The starting design is an antibody Fv that sits across a largely helical surface of the chemotaxis protein CheA from Aquisphaera. All structures and outcomes here are in silico predictions, with no measurement behind them.

The target sequence: MAVSDANSDMFREMFFEEARELLETLDSGLSGDGPPGDSPKRWDPVYRAAHSLKGAAAMVGLAGISQQALAMEKALGQLRTGAAAWGAEISQSLGGQRARLVELIDDEEKRFRAP

The starting design: VH: QVQLQQSGAELVKPGASVKLSCKASGYISAFDFVYWVKQRPGQGLEWIGEIDSLFGFTNFNEKFKSKATLTVDKSSSTAYMQLSSLTSEDSAVYYCTREFQFDYWGQGTLVTVSA VL: DIQMTQSPASLSVSVGETVTITCRASENIRNALAWYQQKQGKSPQLLVYAASYLADGVPSRFSGSGSGTQYSLKINSLQSEDFGSYYCQHLYSDVFTFGGGTKLEIK

Co-folded model of the target and the binder:
């Protein structure tokens, strides 16, 4: 049986508090024509948010969230190098992935906060 | 622009530990990562690992996982790398870098391990 | 881990010549490749990101190209300030390994 300690709960609390801002970064970056700028480097902040969610979720033992963030990170990685172009198909796919990520985070946060 | 100021040169004995610092100034992204790179005299660059300045999660080149410990102090924008159980193989210049394209490099810290 | 094989290890050339340095990745890195220049006793400086985009302030005589597993840095009409060491690095995933480097020396 795993027993939570104060440090473990503190890191999960921090994860859930900060995840909202990272999800907002993803939502803003995936809107319309994507982030401002003329080069693929414009995607770096959006890529960074997915990378942070992947790493932070893994650190606090939230493997499902980490796996979903990894999938987004890989797609955003191709956008930030120009290997893929922003368009309707990629926009739809990443939008769906963000929605699934939100659902996973909400689910785990409810579990974390349950008495 | 971002400037990275690293701590001064270290002369240390085998078996000791050393803690190097990397302080950022100027404009940086809220989700910035700090990367560390090793270069032995006359040798190439080796990526040591990364630390997320927001969550503090780490990712390492397996070669350095038991050698290096990474931390950040978010309030002072300072990252740290501690190197343990020093040997002559650890004598090198150590760089910190910021941003995913490694746009910004510190000036490097020379560590010399000498009996 | 993705391994980066850089060639040649060293090159002796004259000012005005054209140089090509290559970097091969052990798997497809989707253009997530950077090139750096390091002059003796200095920190590395970014030259190229995302395989083919020049960093700010880099002269147009530098160019990056490639895709998949094969990438190149080309320096047209070498200047005296271009001598030094050059490194590729993948930024694709996990461990961001460097190539072994290329030392560019005056003939």
């Amino acid at each position: 049986m795993a027993v939570s300690d104060a440090n473990s709960d503190m890191f999960r609390e921090m994860f859930f508090e900060e995840a909202r801002e990272l999800l907002e970064t993803l939502d803003s970056g995936l809107s319309g024509d994507g982030p401002p700028g003329d080069s693929p480097k414009r995607w770096d902040p959006v890529y960074r948010a997915a990378h942070s969610l992947k790493g932070a979720a893994a650190m606090v033992g939230l493997a499902g969230i980490s796996q979903q963030a990894l999938a987004m990170e890989k797609a955003l990685g191709q956008l930030r190098t120009g290997a893929a172009a922003w368009g309707a198909e990629i926009s739809q796919s990443l939008g769906g992935q963000r929605a699934r990520l939100v659902e996973l985070i909400d689910d785990e946060e409810k579990r974390f906060r349950a008495p | 622009q971002v400037q990275l100021q690293q701590s001064g040169a270290e002369l240390v004995k085998p078996g000791a530990s050393v803690k190097l610092s990397c302080k950022a100034s100027g404009y940086i992204s809220a989700f910035d990562f700090v990367y560390w790179v090793k270069q032995r005299p006359g040798q190439g660059l080796e990526w040591i690992g990364e630390i997320d300045s927001l969550f503090g999660f780490t990712n390492f080149n397996e070669k350095f996982k038991s050698k290096a410990t990474l931390t950040v102090d978010k309030s002072s924008s300072t990252a740290y790398m501690q190197l343990s159980s020093l040997t002559s193989e650890d004598s090198a210049v150590y760089y910190c870098t910021r941003e995913f394209q490694f746009d910004y490099w510190g000036q490097g810290t020379l560590v010399t391990v000498s009996a | 881990d993705i391994q980066m094989t850089q060639s040649p290890a060293s090159l002796s050339v004259s000012v005005g010549e054209t140089v090509t340095i290559t970097c091969r990745a052990s798997e497809n890195i989707r253009n997530a490749l950077a090139w750096y220049q390091q002059k003796q006793g200095k920190s590395p400086q970014l030259l190229v990101y995302a395989a083919s985009y020049l960093a700010d302030g880099v002269p147009s005589r530098f160019s990056g190209s490639g895709s998949g597993t094969q990438y190149s840095l080309k320096i047209n009409s070498l200047q005296s300030e271009d001598f030094g060491s050059y490194y590729c690095q993948h930024l694709y995933s996990d461990v961001f390994t460097f190539g072994g480097g290329t030392k560019l020396e005056i003939k």

Binder residues carry H: (heavy) or L: (light), target residues have no prefix, and numbering is sequential along each chain.

H:F55 lies against F15, E18, L22, S52 and A56, and nearby H:F57 reaches G55 and M59. H:F31, H:F33 and H:F100 gather around R48, which pairs with H:E99, while H:D103 pairs with K41. The light chain meets P40, K41, Q78 and T81. Each variant is built on and compared with the reference, the best design so far.

Q: What does H:F31Y/H:E50L/H:D52N do?

A: It comes out far behind in the prediction. The binder adopts a different pose: H:Y31 leaves E21, L22 and R48 for G55, H:L50 cannot keep glutamate's hydrogen bond to H51, and H:N52 bonds to the M59 backbone. Which mutation drives the shift is unclear.

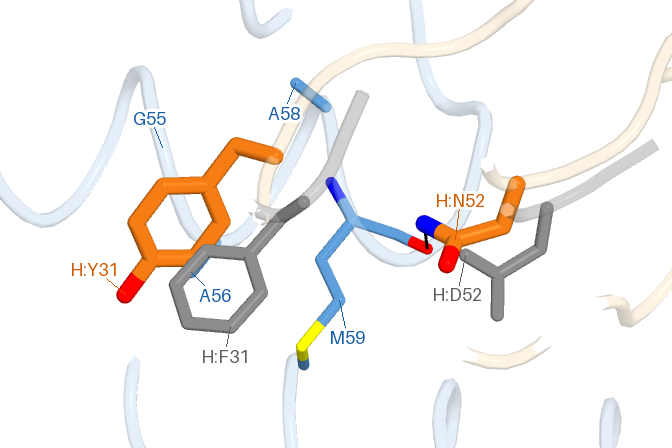
H:F31Y/H:D52N near G55 and M59, with the old binder laid onto the new pose, old side chains gray, new ones orange and target residues blue. The close-ups each come from a single predicted structure, whose polar contacts are dashed; the discussion ignores those that don't recur across predictions.

Q: How does L:R30T/L:F96Y fare?

A: It is predicted to bind better and becomes the reference. L:T30 gives up Q78 but keeps the backbone hydrogen bond to T81. L:Y96 grazes Y47 and H51, where phenylalanine had no lasting contact, and H:D52 gains a hydrogen bond to S52. That bond may help, though neither mutation can be credited alone.

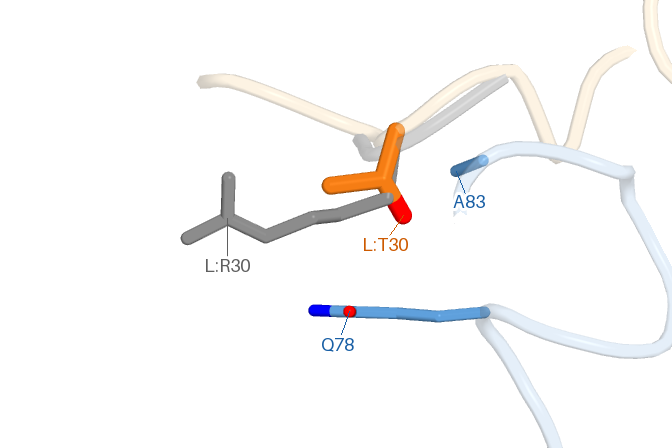
L:R30T beside Q78 and A83.

Q: What about H:S29G/H:F55W/L:D94G?

A: Predicted affinity is lower. The glycines remove a hydrogen bond to R48 and a salt bridge to K54, although L:D94's likely repulsion with E73 goes too. H:W55 trades L22 and S52 for M59, and H:L54 also loses L22. Both polar and hydrophobic losses could contribute.

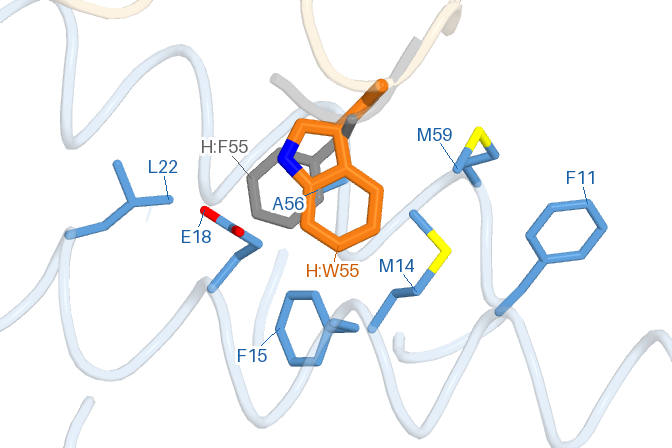
H:F55W among M14, F15, L22 and M59.

Q: Where does H:D103S/L:N31L land?

A: It comes out about level in the prediction and is not kept. Serine drops the K41 salt bridge, while L:L31 rests against A83, which asparagine only brushed. Either both changes matter little or they offset each other.

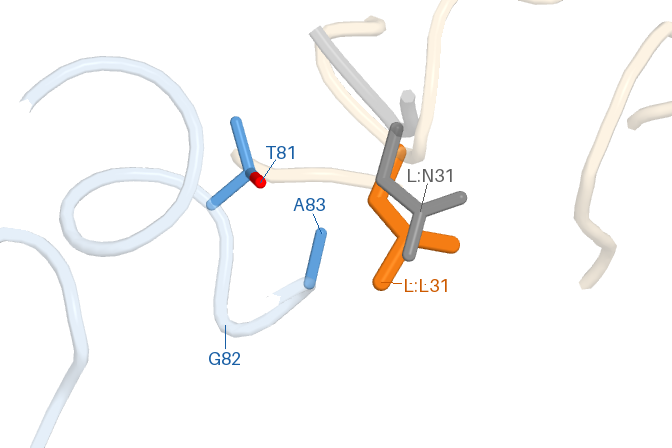
L:N31L beside T81, G82 and A83.

Q: What happens with H:F55L/H:E99L/L:A32Y?

A: It underperforms badly in silico, and no reliable pose emerges. The variant removes the ring covering the F15 and L22 patch and the charge paired with R48, and adds bulk near T81. Its new contacts are unknown.

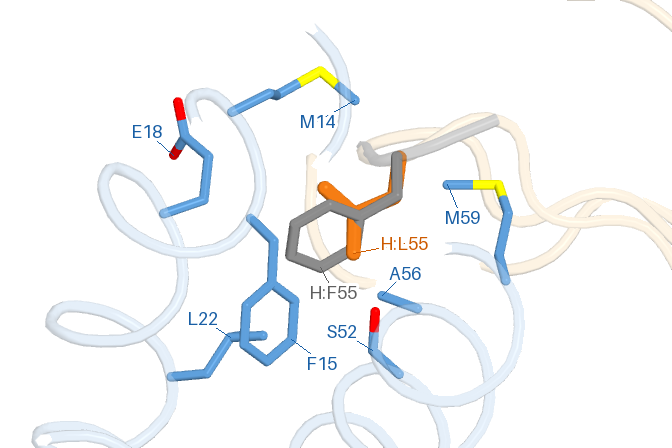
H:F55L near F15, L22 and A56, with the variant laid onto the earlier pose.

Q: How does H:A30R/H:S53P/H:F100V compare?

A: It outperforms the reference in silico and replaces it. Where alanine made no contact, H:R30 forms salt bridges with E18 and E21, a plausible source of the gain. H:P53 stays off the target but might stiffen its loop. The smaller H:V100 keeps R48 and exchanges Y47 and H51 for D44, while H:F55 loses S52. The mutations' separate shares are unknown.

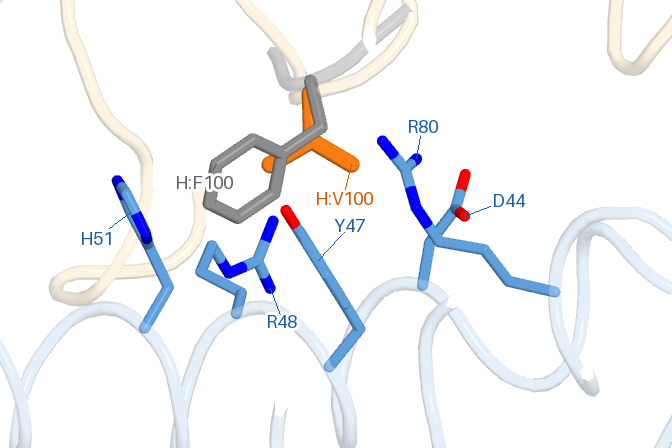
H:F100V among D44, Y47, R48 and H51.

Q: What follows from H:F31Y/L:T30R?

A: It is predicted to bind worse. H:Y31 keeps L22 and R48 but loses E21, so the added hydroxyl may fit poorly. L:R30 recovers Q78, yet it also undoes part of an earlier gain, and either mutation could be responsible.

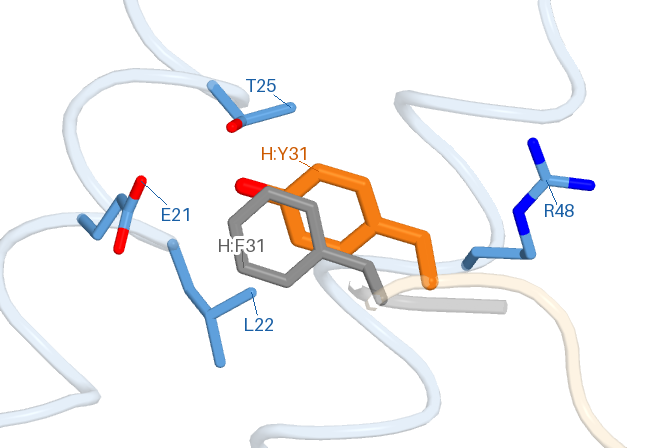
H:F31Y beside E21, L22 and R48.

Q: And L:T30W/L:A50H?

A: This pair comes out behind in the prediction. Tryptophan adds contact with Q78 and A83, and histidine keeps T81 while hydrogen bonding to the R80 backbone. However, H:V100 loses D44, and L:Y49 gains P40 but loses its hydrogen bond to S39. The larger side chains may win local contacts at their neighbours' expense.

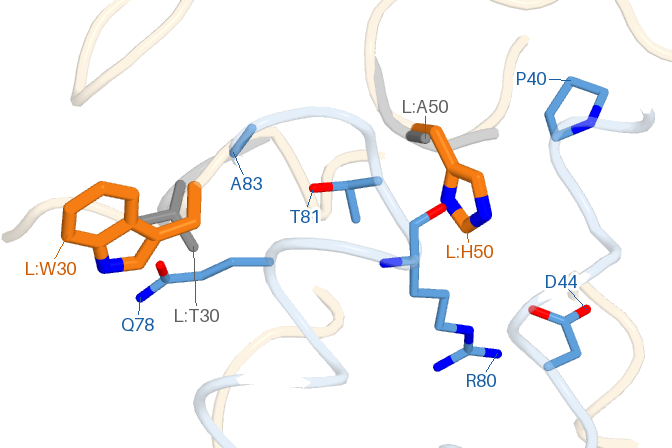
L:T30W/L:A50H near Q78, R80, T81 and A83.

Q: What is the effect of H:D103H/L:Y96W?

A: Predicted affinity is much lower. The K41 salt bridge fades to a glancing contact, and L:W96 no longer reaches Y47 or H51. The H:E99 bridge to R48 also goes, as do the contacts of H:F57 with A56 and H:V100 with D44, suggesting a wider disturbance.

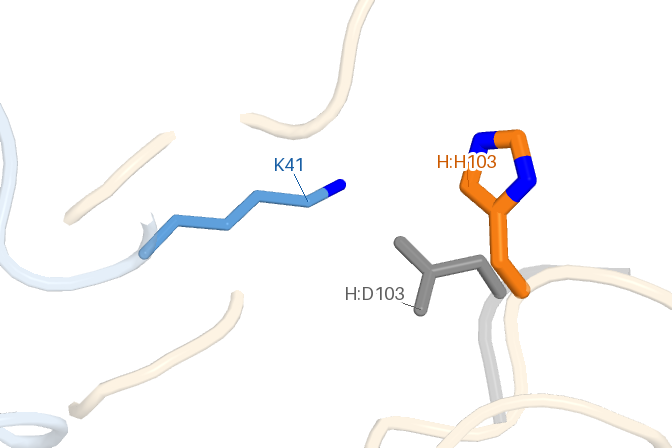
H:D103H beside K41.

Q: How does H:F55L/L:N31H/L:A50K turn out?

A: It is predicted to bind far worse and cannot be placed with confidence. The light mutations alter small contacts around T81 and A83. H:F55L is shared with the earlier variant that lacked a pose, hinting that leucine cannot stand in for the ring.

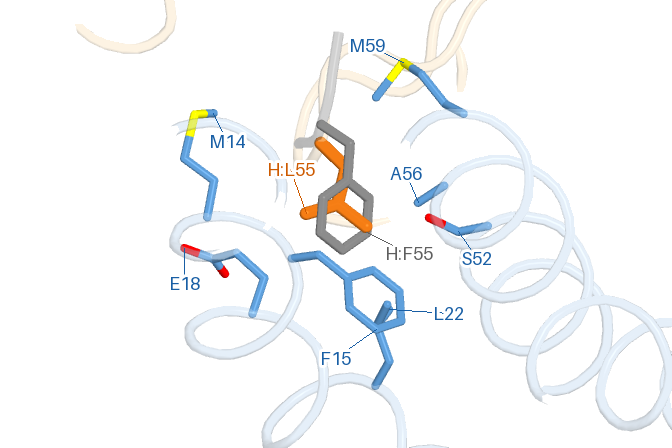
H:F55L with M14, F15, L22 and A56.

Q: What does H:F57L/H:Q101Y bring?

A: It falls far behind in the prediction. H:L57 keeps G55 but loses S52, A56 and M59. H:Y101 replaces the hydrogen bond to D44 with one to the T81 backbone and touches K41. The light chain gains contacts while the heavy chain loses others, including the H:E50 bond to H51, as though the binder has tilted.

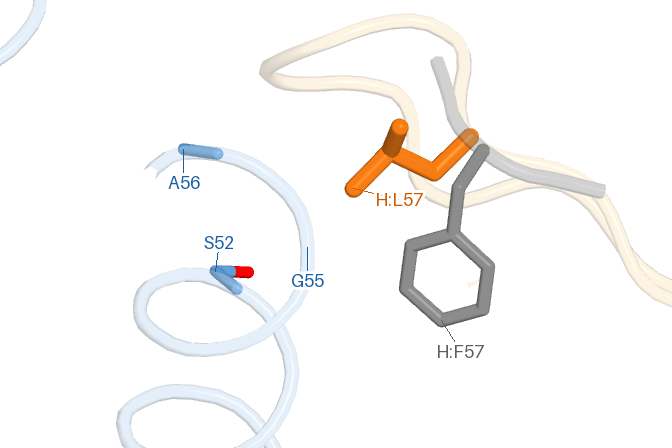
H:F57L near S52, G55 and A56, with the old binder laid onto the new pose.

Q: What about H:L54D/H:D103N?

A: It underperforms heavily in silico, with no dependable pose. H:L54 lay against E18 and L22, so aspartate there would probably face a like charge. Asparagine also removes the charge that paired with K41.

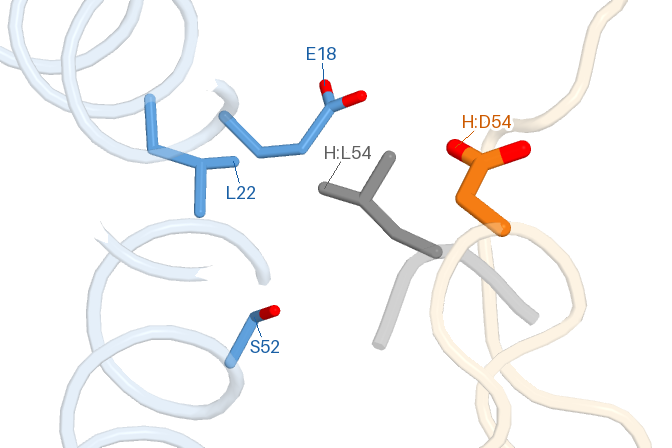
H:L54D near E18 and L22, with the variant laid onto the earlier pose.

Q: Where does H:F57L/L:N31L land?

A: Predicted affinity is far lower. H:L57 holds G55 and M59 but loses S52 and A56, and H:V100 shifts from D44 to Y47. L:L31 again meets A83. Since L:N31L appeared in a level variant, suspicion falls on H:F57L.

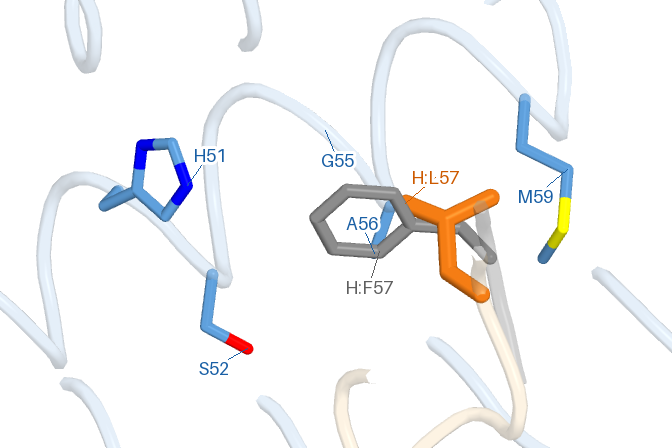
H:F57L among S52, G55, A56 and M59.

Q: How does H:F55W/L:Y49V fare?

A: It is predicted to bind much worse. H:W55 keeps phenylalanine's partners and adds a hydrogen bond to S52, but the short L:V49 loses the S39 bond and most of its contact with K41. That loss may matter, although H:F55W has also trailed before.

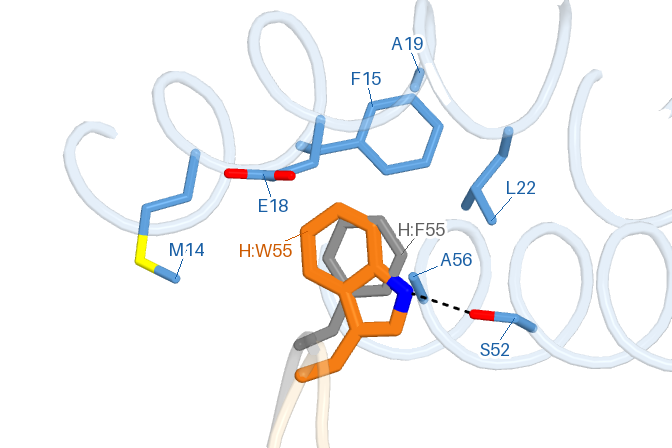
H:F55W among F15, E18, L22 and S52.

Q: What happens with H:R30K/H:F31Y/H:F57L?

A: It comes out far behind in the prediction. Lysine preserves the bridges to E18 and E21, and H:Y31 hydrogen bonds to E21. H:L57 again loses S52 and A56. It is the likeliest cause, though H:F31Y also recurs in trailing variants.

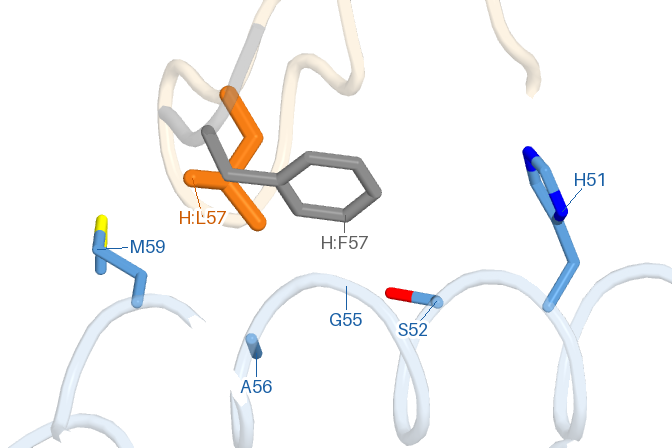
H:F57L beside S52, G55, A56 and M59.

Q: And H:T58D/L:Y49S?

A: It underperforms by a wide margin in silico. Neither H:T58 nor H:D58 engages the target, whereas L:S49 loses the S39 bond and scarcely reaches K41. This strengthens the inference that the framework tyrosine matters, since serine has its hydroxyl but lacks its reach.

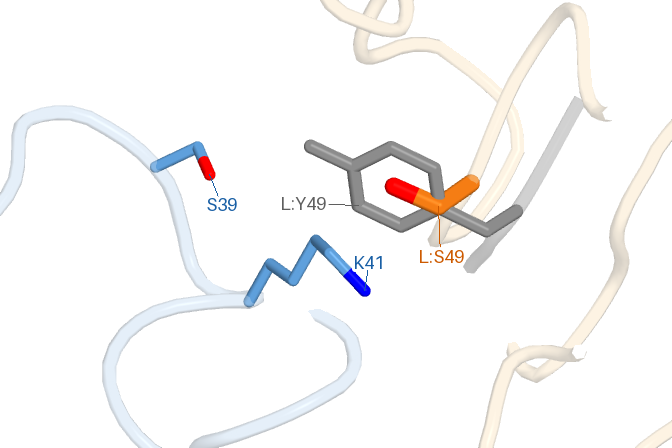
L:Y49S beside S39 and K41.

Q: What does H:L54D/L:Y49L/L:Y96D do?

A: Predicted affinity is lower. H:D54 gives up leucine's packing and puts a negative charge beside E18. L:L49 touches P40 instead of S39 and K41, and L:D96 is clear of the target. H:E99 also ends up near D44, another likely repulsion.

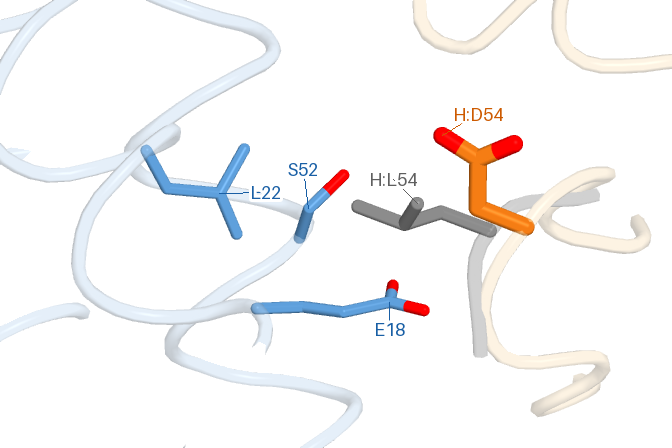
H:L54D beside E18, L22 and S52.

Q: How does H:F57N/L:Y96L compare?

A: It comes out ahead in the prediction and becomes the reference. H:N57 keeps only M59, and L:L96 drops the faint contacts with Y47 and H51. The contacts do not explain the gain. Because asparagine also gives up S52 and A56, that loss alone cannot explain the H:F57L results.

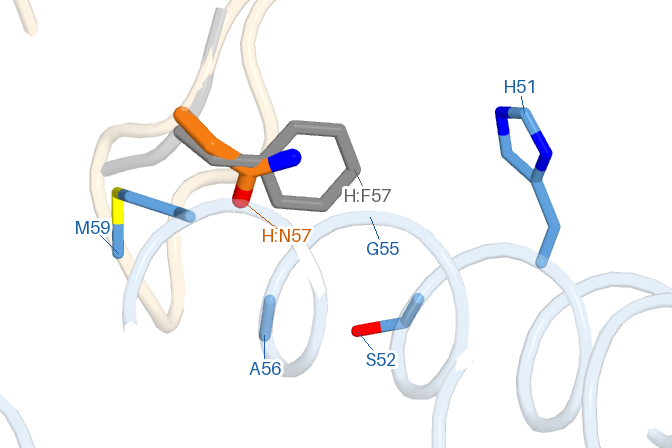
H:F57N among S52, G55, A56 and M59.

This reference is the best design overall and is predicted to bind far better than the start. It carries H:A30R/H:S53P/H:F57N/H:F100V and L:R30T/L:F96L.

Its sequence: VH: QVQLQQSGAELVKPGASVKLSCKASGYISRFDFVYWVKQRPGQGLEWIGEIDPLFGNTNFNEKFKSKATLTVDKSSSTAYMQLSSLTSEDSAVYYCTREVQFDYWGQGTLVTVSA VL: DIQMTQSPASLSVSVGETVTITCRASENITNALAWYQQKQGKSPQLLVYAASYLADGVPSRFSGSGSGTQYSLKINSLQSEDFGSYYCQHLYSDVLTFGGGTKLEIK

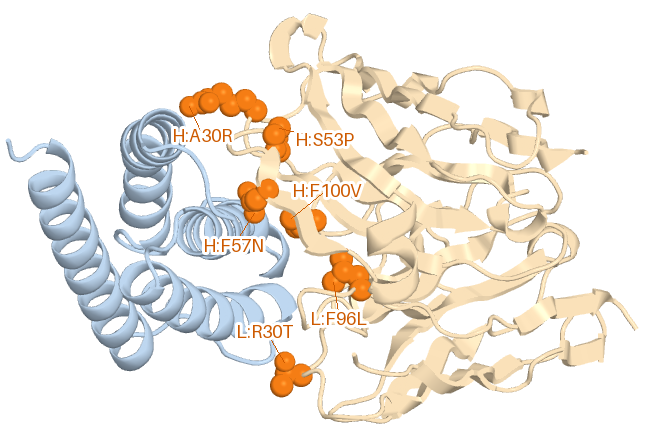
The final complex, with the target pale blue, the binder pale orange and side chains that differ from the start as orange spheres.

The predictions favor a binder that covers the hydrophobic patch around M14, F15, L22 and A56 and matches the charges beside it. That means phenylalanine at H:55 and H:31, leucine at H:54, and a positive side chain at H:30 facing E18 and E21. Along the central helix, H:F33 and H:V100 supply packing, while H:S29, H:E50, H:D52 and H:Q101 supply hydrogen bonds. In the final pose, acidic H:D32, H:D103 and L:D94 pair with R48, K41 and K54, although the K41 bridge may be dispensable.

The predictions also favor tyrosine at L:49 against S39 and K41, compact residues at L:30 and L:50 near T81, and asparagine at H:57 together with leucine at L:96. They disfavor variants with an acid at H:54, leucine or tryptophan at H:55, leucine at H:57, tyrosine at H:31 or a smaller residue at L:49. Every mutation comes in a combination, so each preference remains an inference.